# Fitting a minibinder to an SCP2 domain

How do you cover a greasy patch of protein when there are positive charges at its edges? That is the problem posed by our target, an SCP2 domain-containing protein from Mucorales. The site offers methionine, tyrosine, valine and leucine side chains, flanked by a lysine and an arginine. Nonpolar groups gain from being shielded from water, while charged groups need either water or a partner.

Here is the target: MSSESPQLVSNLLLPELERQLTEDQNLWPNVKGLFIVTVTKKKKAAAIWYLLLQGKDIMPLITSSEEDARSGVKGKIRTVKVQVDDADLLNFITGGMTGVKAYMTGKIKVRGDLLLAQRLEEVFEKLGGRERAIEFIKNNEQALAMTNKSKL

And here is our starting binder, 72 residues with three helices: SEAEDAELVALEDKAMAKGLPAKSFLEFFAKLNEKYFPEDEDDDEIGEEEKERRFRLFQRDFRNYLLNFLAQ

Modelled complex:
Amino acid sequence: MSSESPQLVSNLLLPELERQLTEDQNLWPNVKGLFIVTVTKKKKAAAIWYLLLQGKDIMPLITSSEEDARSGVKGKIRTVKVQVDDADLLNFITGGMTGVKAYMTGKIKVRGDLLLAQRLEEVFEKLGGRERAIEFIKNNEQALAMTNKSKL
Amino acid sequence: SEAEDAELVALEDKAMAKGLPAKSFLEFFAKLNEKYFPEDEDDDEIGEEEKERRFRLFQRDFRNYLLNFLAQ
């Protein structure tokens, strides 16, 4: 099944981040926005993820379904469109580069409210997540290695 | 170029160490993004070569901002 051999690190990482949010309300960030994240691979769109954050009283949602994200909106919400390569997203989530440096070097491209987009770094920090994301990736290296070997 | 990207990152690090105010920096950064990648423009209509050209101009203007701060 394609989920056992993901081609994108984000396909493993983003569901894990939502699982952590679902398990611990203390992780819910005080951020309100719909972040539409296009993940690219080899300069082509490969996946779209919707990060719906509605403050500390509404469970965050991280989903690949536009319909689920939009139906979850409670009231008026600001939208930010973000584009990032899969490897750069991993580097950003794990703390290998700051949001500012990612924007400066074009590793993250933004349409919409750039100041709101900057808050994504807070989201990943709040998730406890740089250390957790690194550990999750390490624990899933076999799945990632199988995907890479099949492409050689 | 990665060398130019690395130089720009080093300039930002140096400016932050010299005390570049975060608010001023973010306001300039947001204004520069609006100049080259305005919200009402369709990425599909611009083309990849033009987007890359604008991004290099973005980096040039940002580099000049950092250099002007460091020269104070």

Every structure and every effect on binding here is a computed estimate, presumably a reasonable one, and none has been measured. We compare each variant with the parent, meaning the best design so far. The changes are always in the binder.

## Variant 1: F29->L

We begin on helix 2 with F29->L, and predicted affinity is much higher. The phenylalanine rests against the target's Y103, M104 and L114, whereas the leucine only grazes target V100 and L114. Binder E39 also loses its contact with target G112.

So the contacts alone don't explain the gain. Perhaps the ring is too bulky here, and a smaller nonpolar side chain lets the helix settle. We carry L29 forward.

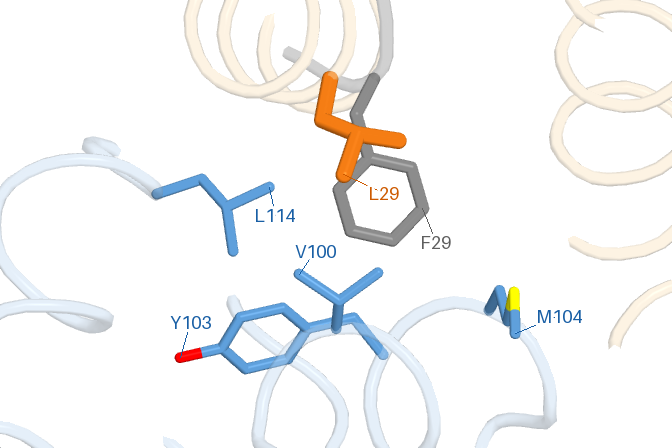
F29->L, with the old side chain in gray, the new one in orange, and target V100, Y103, M104 and L114 in blue. These views use one predicted model apiece and draw its polar contacts as dashes; the discussion ignores those that don't recur across predictions.

## Variant 2: D13->E, F37->E and I46->T

Next we combine D13->E on helix 1 with F37->E and I46->T in the loop after helix 2. This variant comes out ahead.

The longer E13 keeps the salt bridge to target K101 and also packs against it. At position 37, packing on target R111 and a backbone hydrogen bond with target G112 give way to a salt bridge with R111. T46 gives up the isoleucine's faint touch on that arginine, and binder N33 and F58 gain contact with target Y103. We can't divide the credit, and all three changes enter the parent.

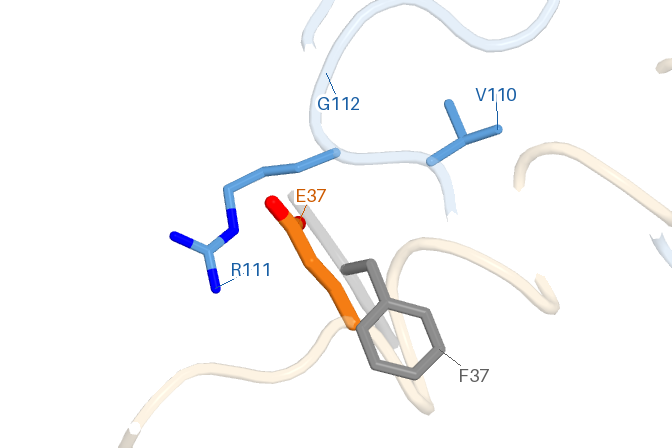
F37->E beside target V110, R111 and G112.

## Variant 3: F58->M

With F58->M on helix 3, predicted affinity is about the same. The ring lies against target Y103 and M104, while methionine reaches only Y103. Meanwhile, binder F25 picks up contact with M104 and binder V9 loses it. The packing seems able to redistribute around a flexible nonpolar substitute. We keep the parent.

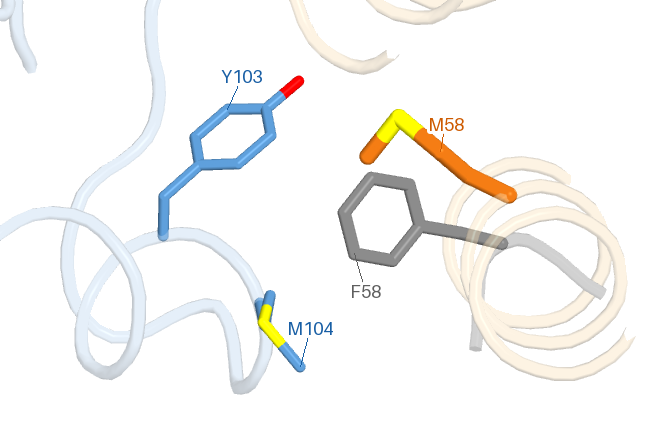
F58->M with target Y103 and M104.

## Variant 4: L8->M, E12->Y and F25->K

Put L8->M and E12->Y on helix 1, add F25->K on helix 2, and we have a poorer predicted binder. M8 only brushes target M104, where leucine sits snugly. Y12 still covers target V100 and M104, but cannot make the glutamate's salt bridge to target K101. K25 brings a charge near the nonpolar V100 and hardly meets it. Looser packing or the lost ion pair could each be responsible.

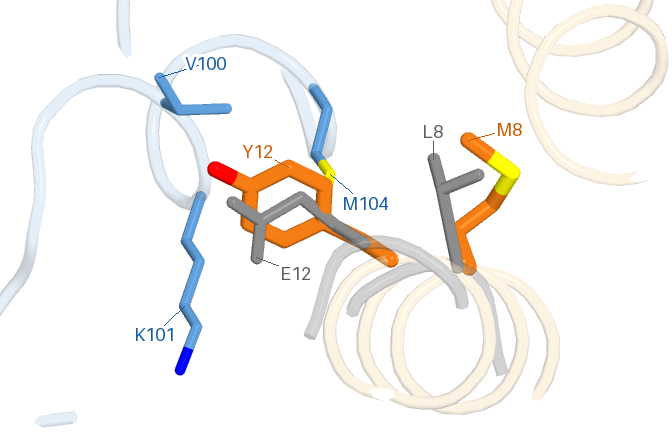
E12->Y and L8->M near target V100, K101 and M104.

## Variant 5: E13->D and F58->M

Pairing E13->D with F58->M leaves us level in the prediction. Aspartate stops packing against target K101 but preserves the salt bridge, and M58 again touches target Y103 without M104. Since F58->M alone is also neutral, the length of the acid at position 13 appears to matter little. The parent stands.

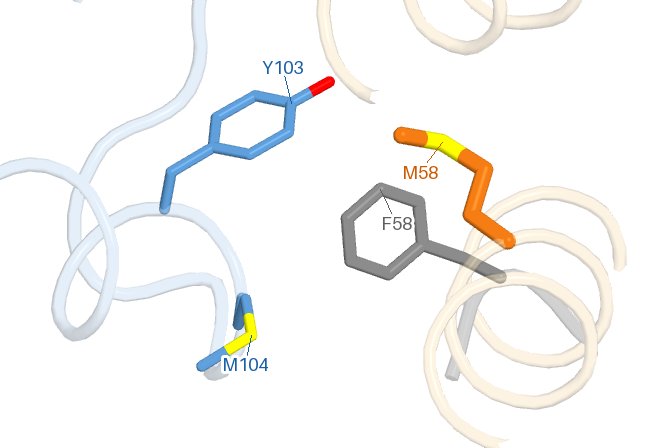
F58->M next to the target's Y103 and M104.

## Variant 6: F62->W

Now take F62->W on helix 3. Predicted affinity is much lower. Phenylalanine contacts target M104, and tryptophan reaches target V100 as well. But look elsewhere: binder V9 leaves M104, and binder N33 loses its packing on target V110 and its hydrogen bond to that residue's backbone. A plausible reading is that the larger ring gains its extra reach by disturbing the fit around it.

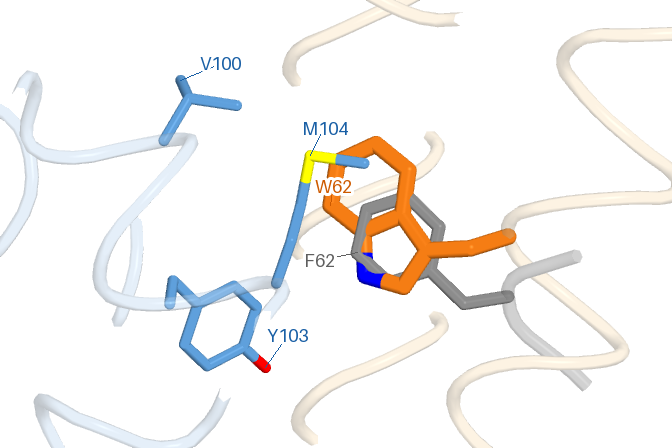
F62->W among target V100, Y103 and M104.

## Variant 7: P38->Q

The loop change P38->Q gives an equally good predicted binder, more or less. Proline only skims target R111, and glutamine finds no lasting partner, although binder E37 gains a hydrogen bond to the backbone of target G112. This side chain probably contributes little directly. We stay with P38.

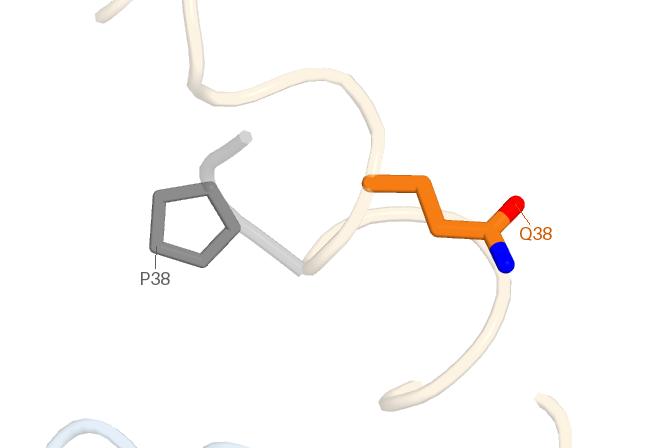
P38->Q, with the old binder laid onto the new pose and no target residue near enough to draw.

## Variant 8: D5->Y and L29->Y

Two tyrosines come next, D5->Y on helix 1 and L29->Y on helix 2, and the variant falls far behind in the prediction. In the parent, D5 lies against target T105 and L29 against target Y103. The variant cannot be placed reliably on the target, so we have no new contacts to read. Crowding at position 29 would agree with variant 1, but Y5 may share the blame.

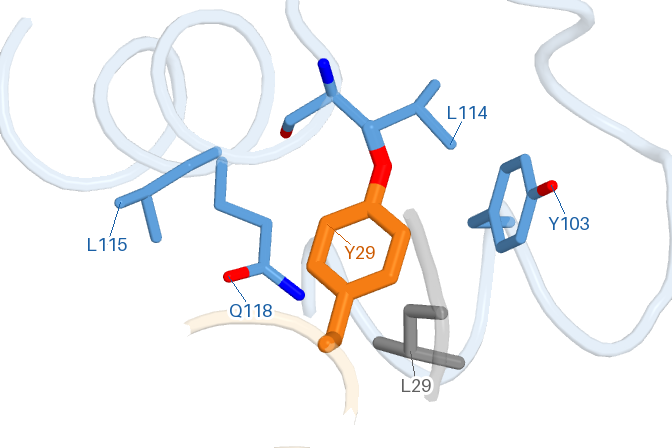
L29->Y with target Y103, L114, L115 and Q118.

## Variant 9: D5->G, E37->L and F62->Y

Together, D5->G, E37->L and F62->Y make a much poorer predicted binder. Glycine retains only a light touch on target M104 and T105, and it generally destabilizes helices. L37 exchanges the salt bridge to target R111 for packing on target Y103 and L114 and a backbone hydrogen bond with G112. Y62, like the tryptophan before it, extends to target V100.

The whole binder shifts, and its V9 and E12 come away from target M104. With so much moving, we can't single out a cause.

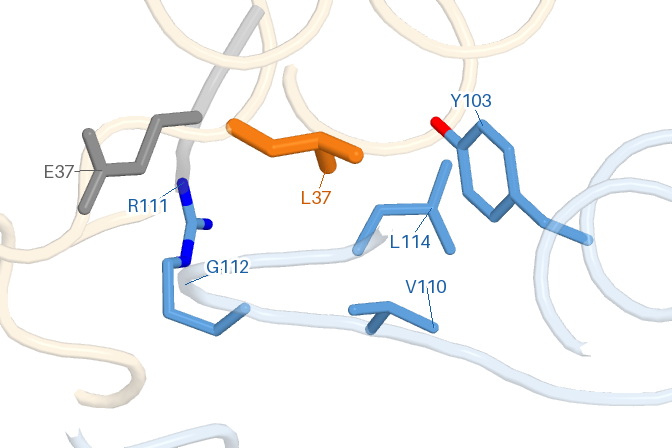
E37->L near target Y103, V110, R111, G112 and L114, with the old binder laid onto the new pose.

## Variant 10: F62->M

What about F62->M? Predicted affinity is essentially unchanged. Methionine takes over the ring's contact with target M104, and binder F25 gains that contact as binder V9 loses it. Set this beside variant 6, and position 62 seems to need a nonpolar group of moderate size, which need not be aromatic. The parent keeps F62.

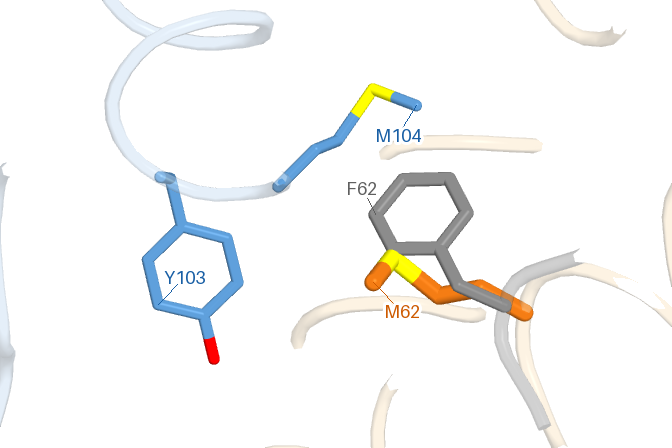
F62->M beside target Y103 and M104.

## Variant 11: E12->W and E13->W

Back on helix 1, E12->W with E13->W comes out far behind. W12 still lies on target V100 and M104, but W13 has no stable contact, and neither can replace the glutamates' salt bridges to target K101. That suggests the lysine wants an acidic partner, though the bulk of two adjacent tryptophans could also hurt.

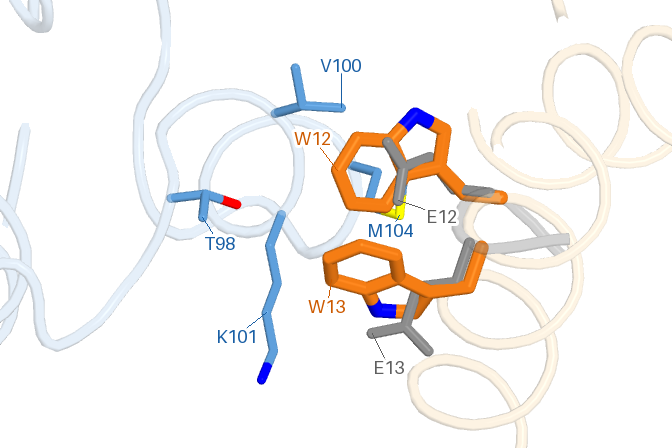
E12->W and E13->W facing target T98, V100, K101 and M104.

## Variant 12: E37->F and T46->I

E37->F and T46->I return two loop positions to their starting residues, and predicted affinity is lower. F37 replaces the salt bridge to target R111 with packing and a backbone hydrogen bond to target G112. I46 brushes R111, where threonine has no regular contact. Elsewhere, binder E12, N33 and F58 lose packing on target V100, V110 and M104, respectively. This pair alone can't tell us which change carries the cost.

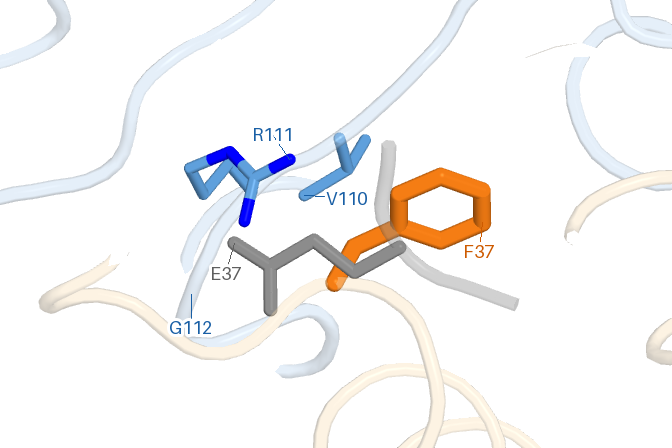
E37->F alongside target V110, R111 and G112.

## Variant 13: L29->F and E37->Y

When L29->F joins E37->Y, the result is a far poorer predicted binder. F29 touches target L114 as well as Y103, and Y37 leans on target R111 without the glutamate's salt bridge. Notice binder N33, one helical turn from position 29: it loses its hydrogen bond to Y103 and its packing on target Y103 and V110. A ring at 29 may be getting in its way, although the tyrosine's part is not isolated.

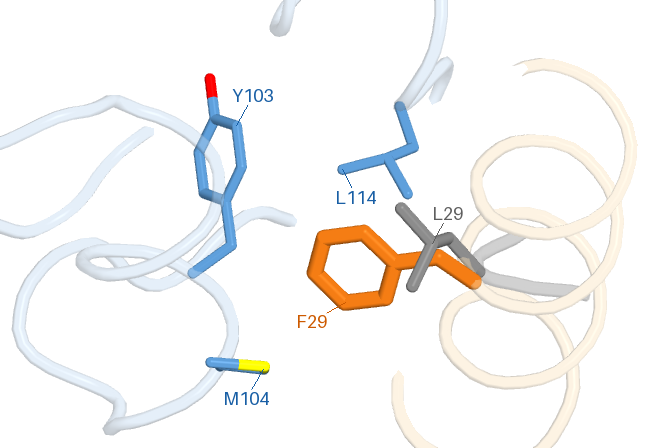
L29->F near target Y103, M104 and L114.

## Variant 14: E37->F and F58->M

Now we combine E37->F with F58->M, and predicted affinity is higher. F37 again trades the salt bridge for packing on target R111 and a backbone hydrogen bond with target G112. An aromatic face can sit well against arginine's flat, charged end. M58 keeps to target Y103 and releases M104, which binder F25 picks up. Binder N33 gains a hydrogen bond to the G112 backbone, and binder D43 settles against R111.

Remember that M58 alone is neutral, and that F37 with I46 comes out behind. So F37 may help only in the company of T46, M58 or both. This variant becomes the parent.

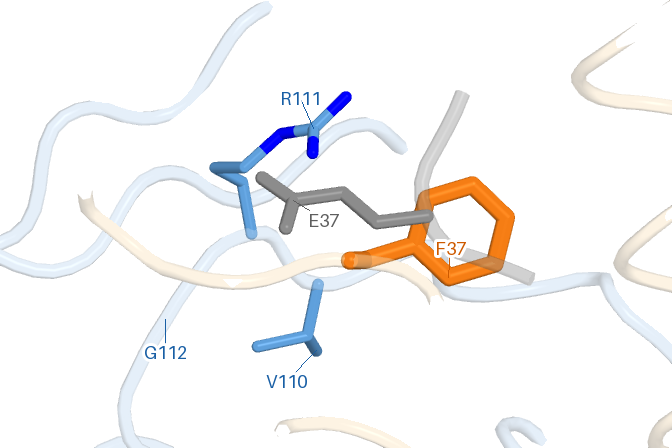
E37->F with the target's V110, R111 and G112.

## Variant 15: F62->M

On this parent, F62->M comes out about even in the prediction. Both side chains rest against target Y103 and M104, and the other contacts hold. Methionine again appears to be an adequate stand-in for the ring, and we retain F62.

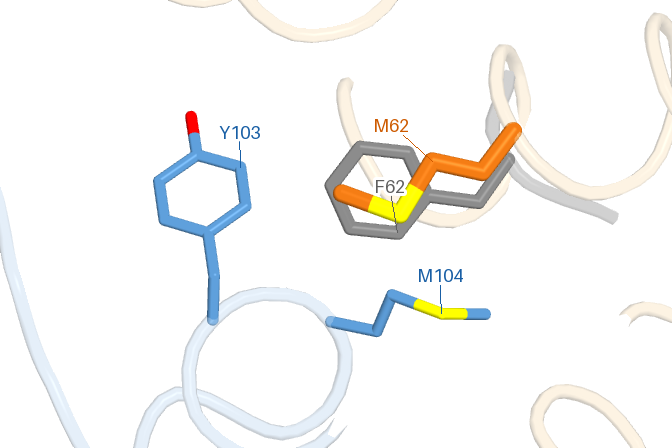
F62->M near target Y103 and M104.

## Variant 16: E13->D and F62->M

Make E13->D along with F62->M, and predicted affinity hardly moves. D13 gives up packing on target K101 but keeps the salt bridge, while M62 preserves the contacts with target Y103 and M104. Each change conserves the basic chemistry of its position, which probably explains the tolerance. The parent stays.

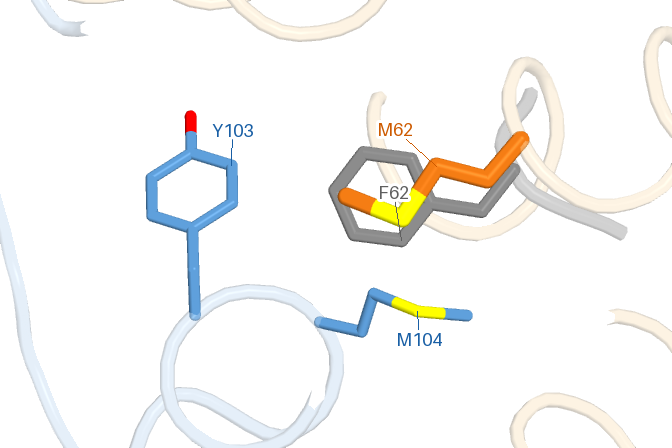
F62->M alongside the target's Y103 and M104.

## Variant 17: F25->Y, E39->H and M58->S

Here F25->Y on helix 2, E39->H in the loop and M58->S on helix 3 give a poorer predicted binder. F25 sits against target V100 and M104, but tyrosine only grazes V100. Small, polar S58 loses the methionine's contact with target Y103. Position 39 is peripheral either way, skimming target R111 and G112. Binder L26 and L29 also come away from target Q118 and Y103, respectively. Thinner nonpolar packing is a likely explanation, though no single change is isolated.

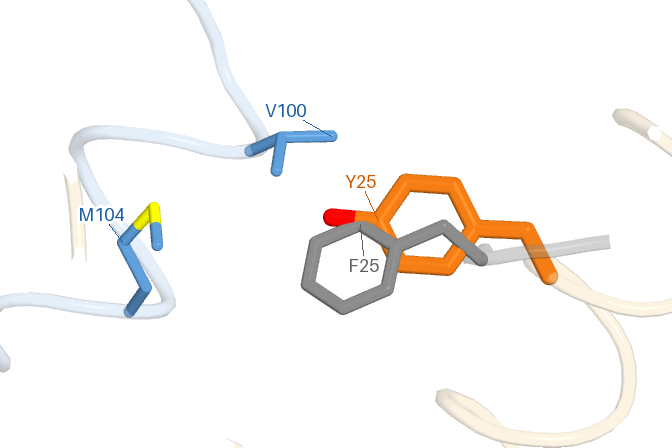
F25->Y beside target V100 and M104.

## The design with D13->E, F29->L, I46->T and F58->M

The best design overall is variant 14, a far better predicted binder than the start, with a confidently modelled interface. It carries E13, L29, T46 and M58, and position 37 is back to phenylalanine.

Its sequence is: SEAEDAELVALEEKAMAKGLPAKSFLEFLAKLNEKYFPEDEDDDETGEEEKERRFRLMQRDFRNYLLNFLAQ

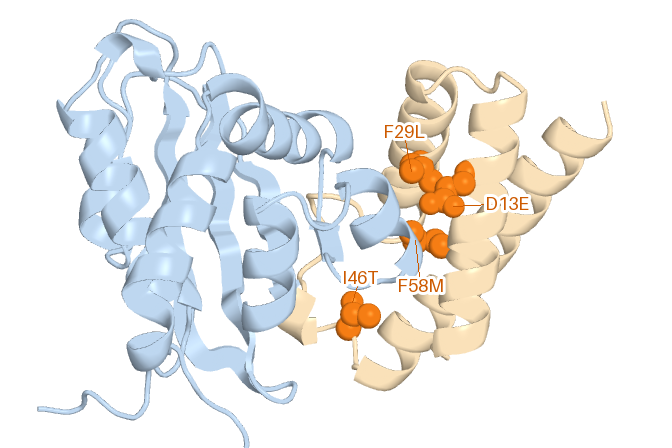
The whole final complex, with the target in pale blue, the binder in pale orange, and side chains that differ from the start as orange spheres.

## What this target wants

At the center, the predictions favor moderately sized nonpolar side chains over target V100, Y103 and M104, supplied by binder L8, F25, L29, M58 and F62. Leucine in place of phenylalanine at 29 is the clearest single gain. At 58 and 62, either phenylalanine or methionine serves.

At the edges, they favor acids at binder positions 12 and 13 facing target K101, with either glutamate or aspartate at 13. Target R111 is met by binder F37 and the acids E41 and D43. Threonine appears preferable to isoleucine at binder position 46, though that change is never made alone and its contacts offer little explanation. Binder N33 hydrogen-bonds to target Y103 and the backbone of V110 and G112, and binder Q59 to the backbone of target M104, but neither position is varied.

What should you avoid? The predictions disfavor tryptophan at 62 and aromatic rings at 29. On the less certain evidence of combined changes, they also disfavor removing the acids near target K101 or making binder positions 25 and 58 more polar. And a side chain that touches more of the target can still lower predicted affinity, so always check what happens to its neighbors.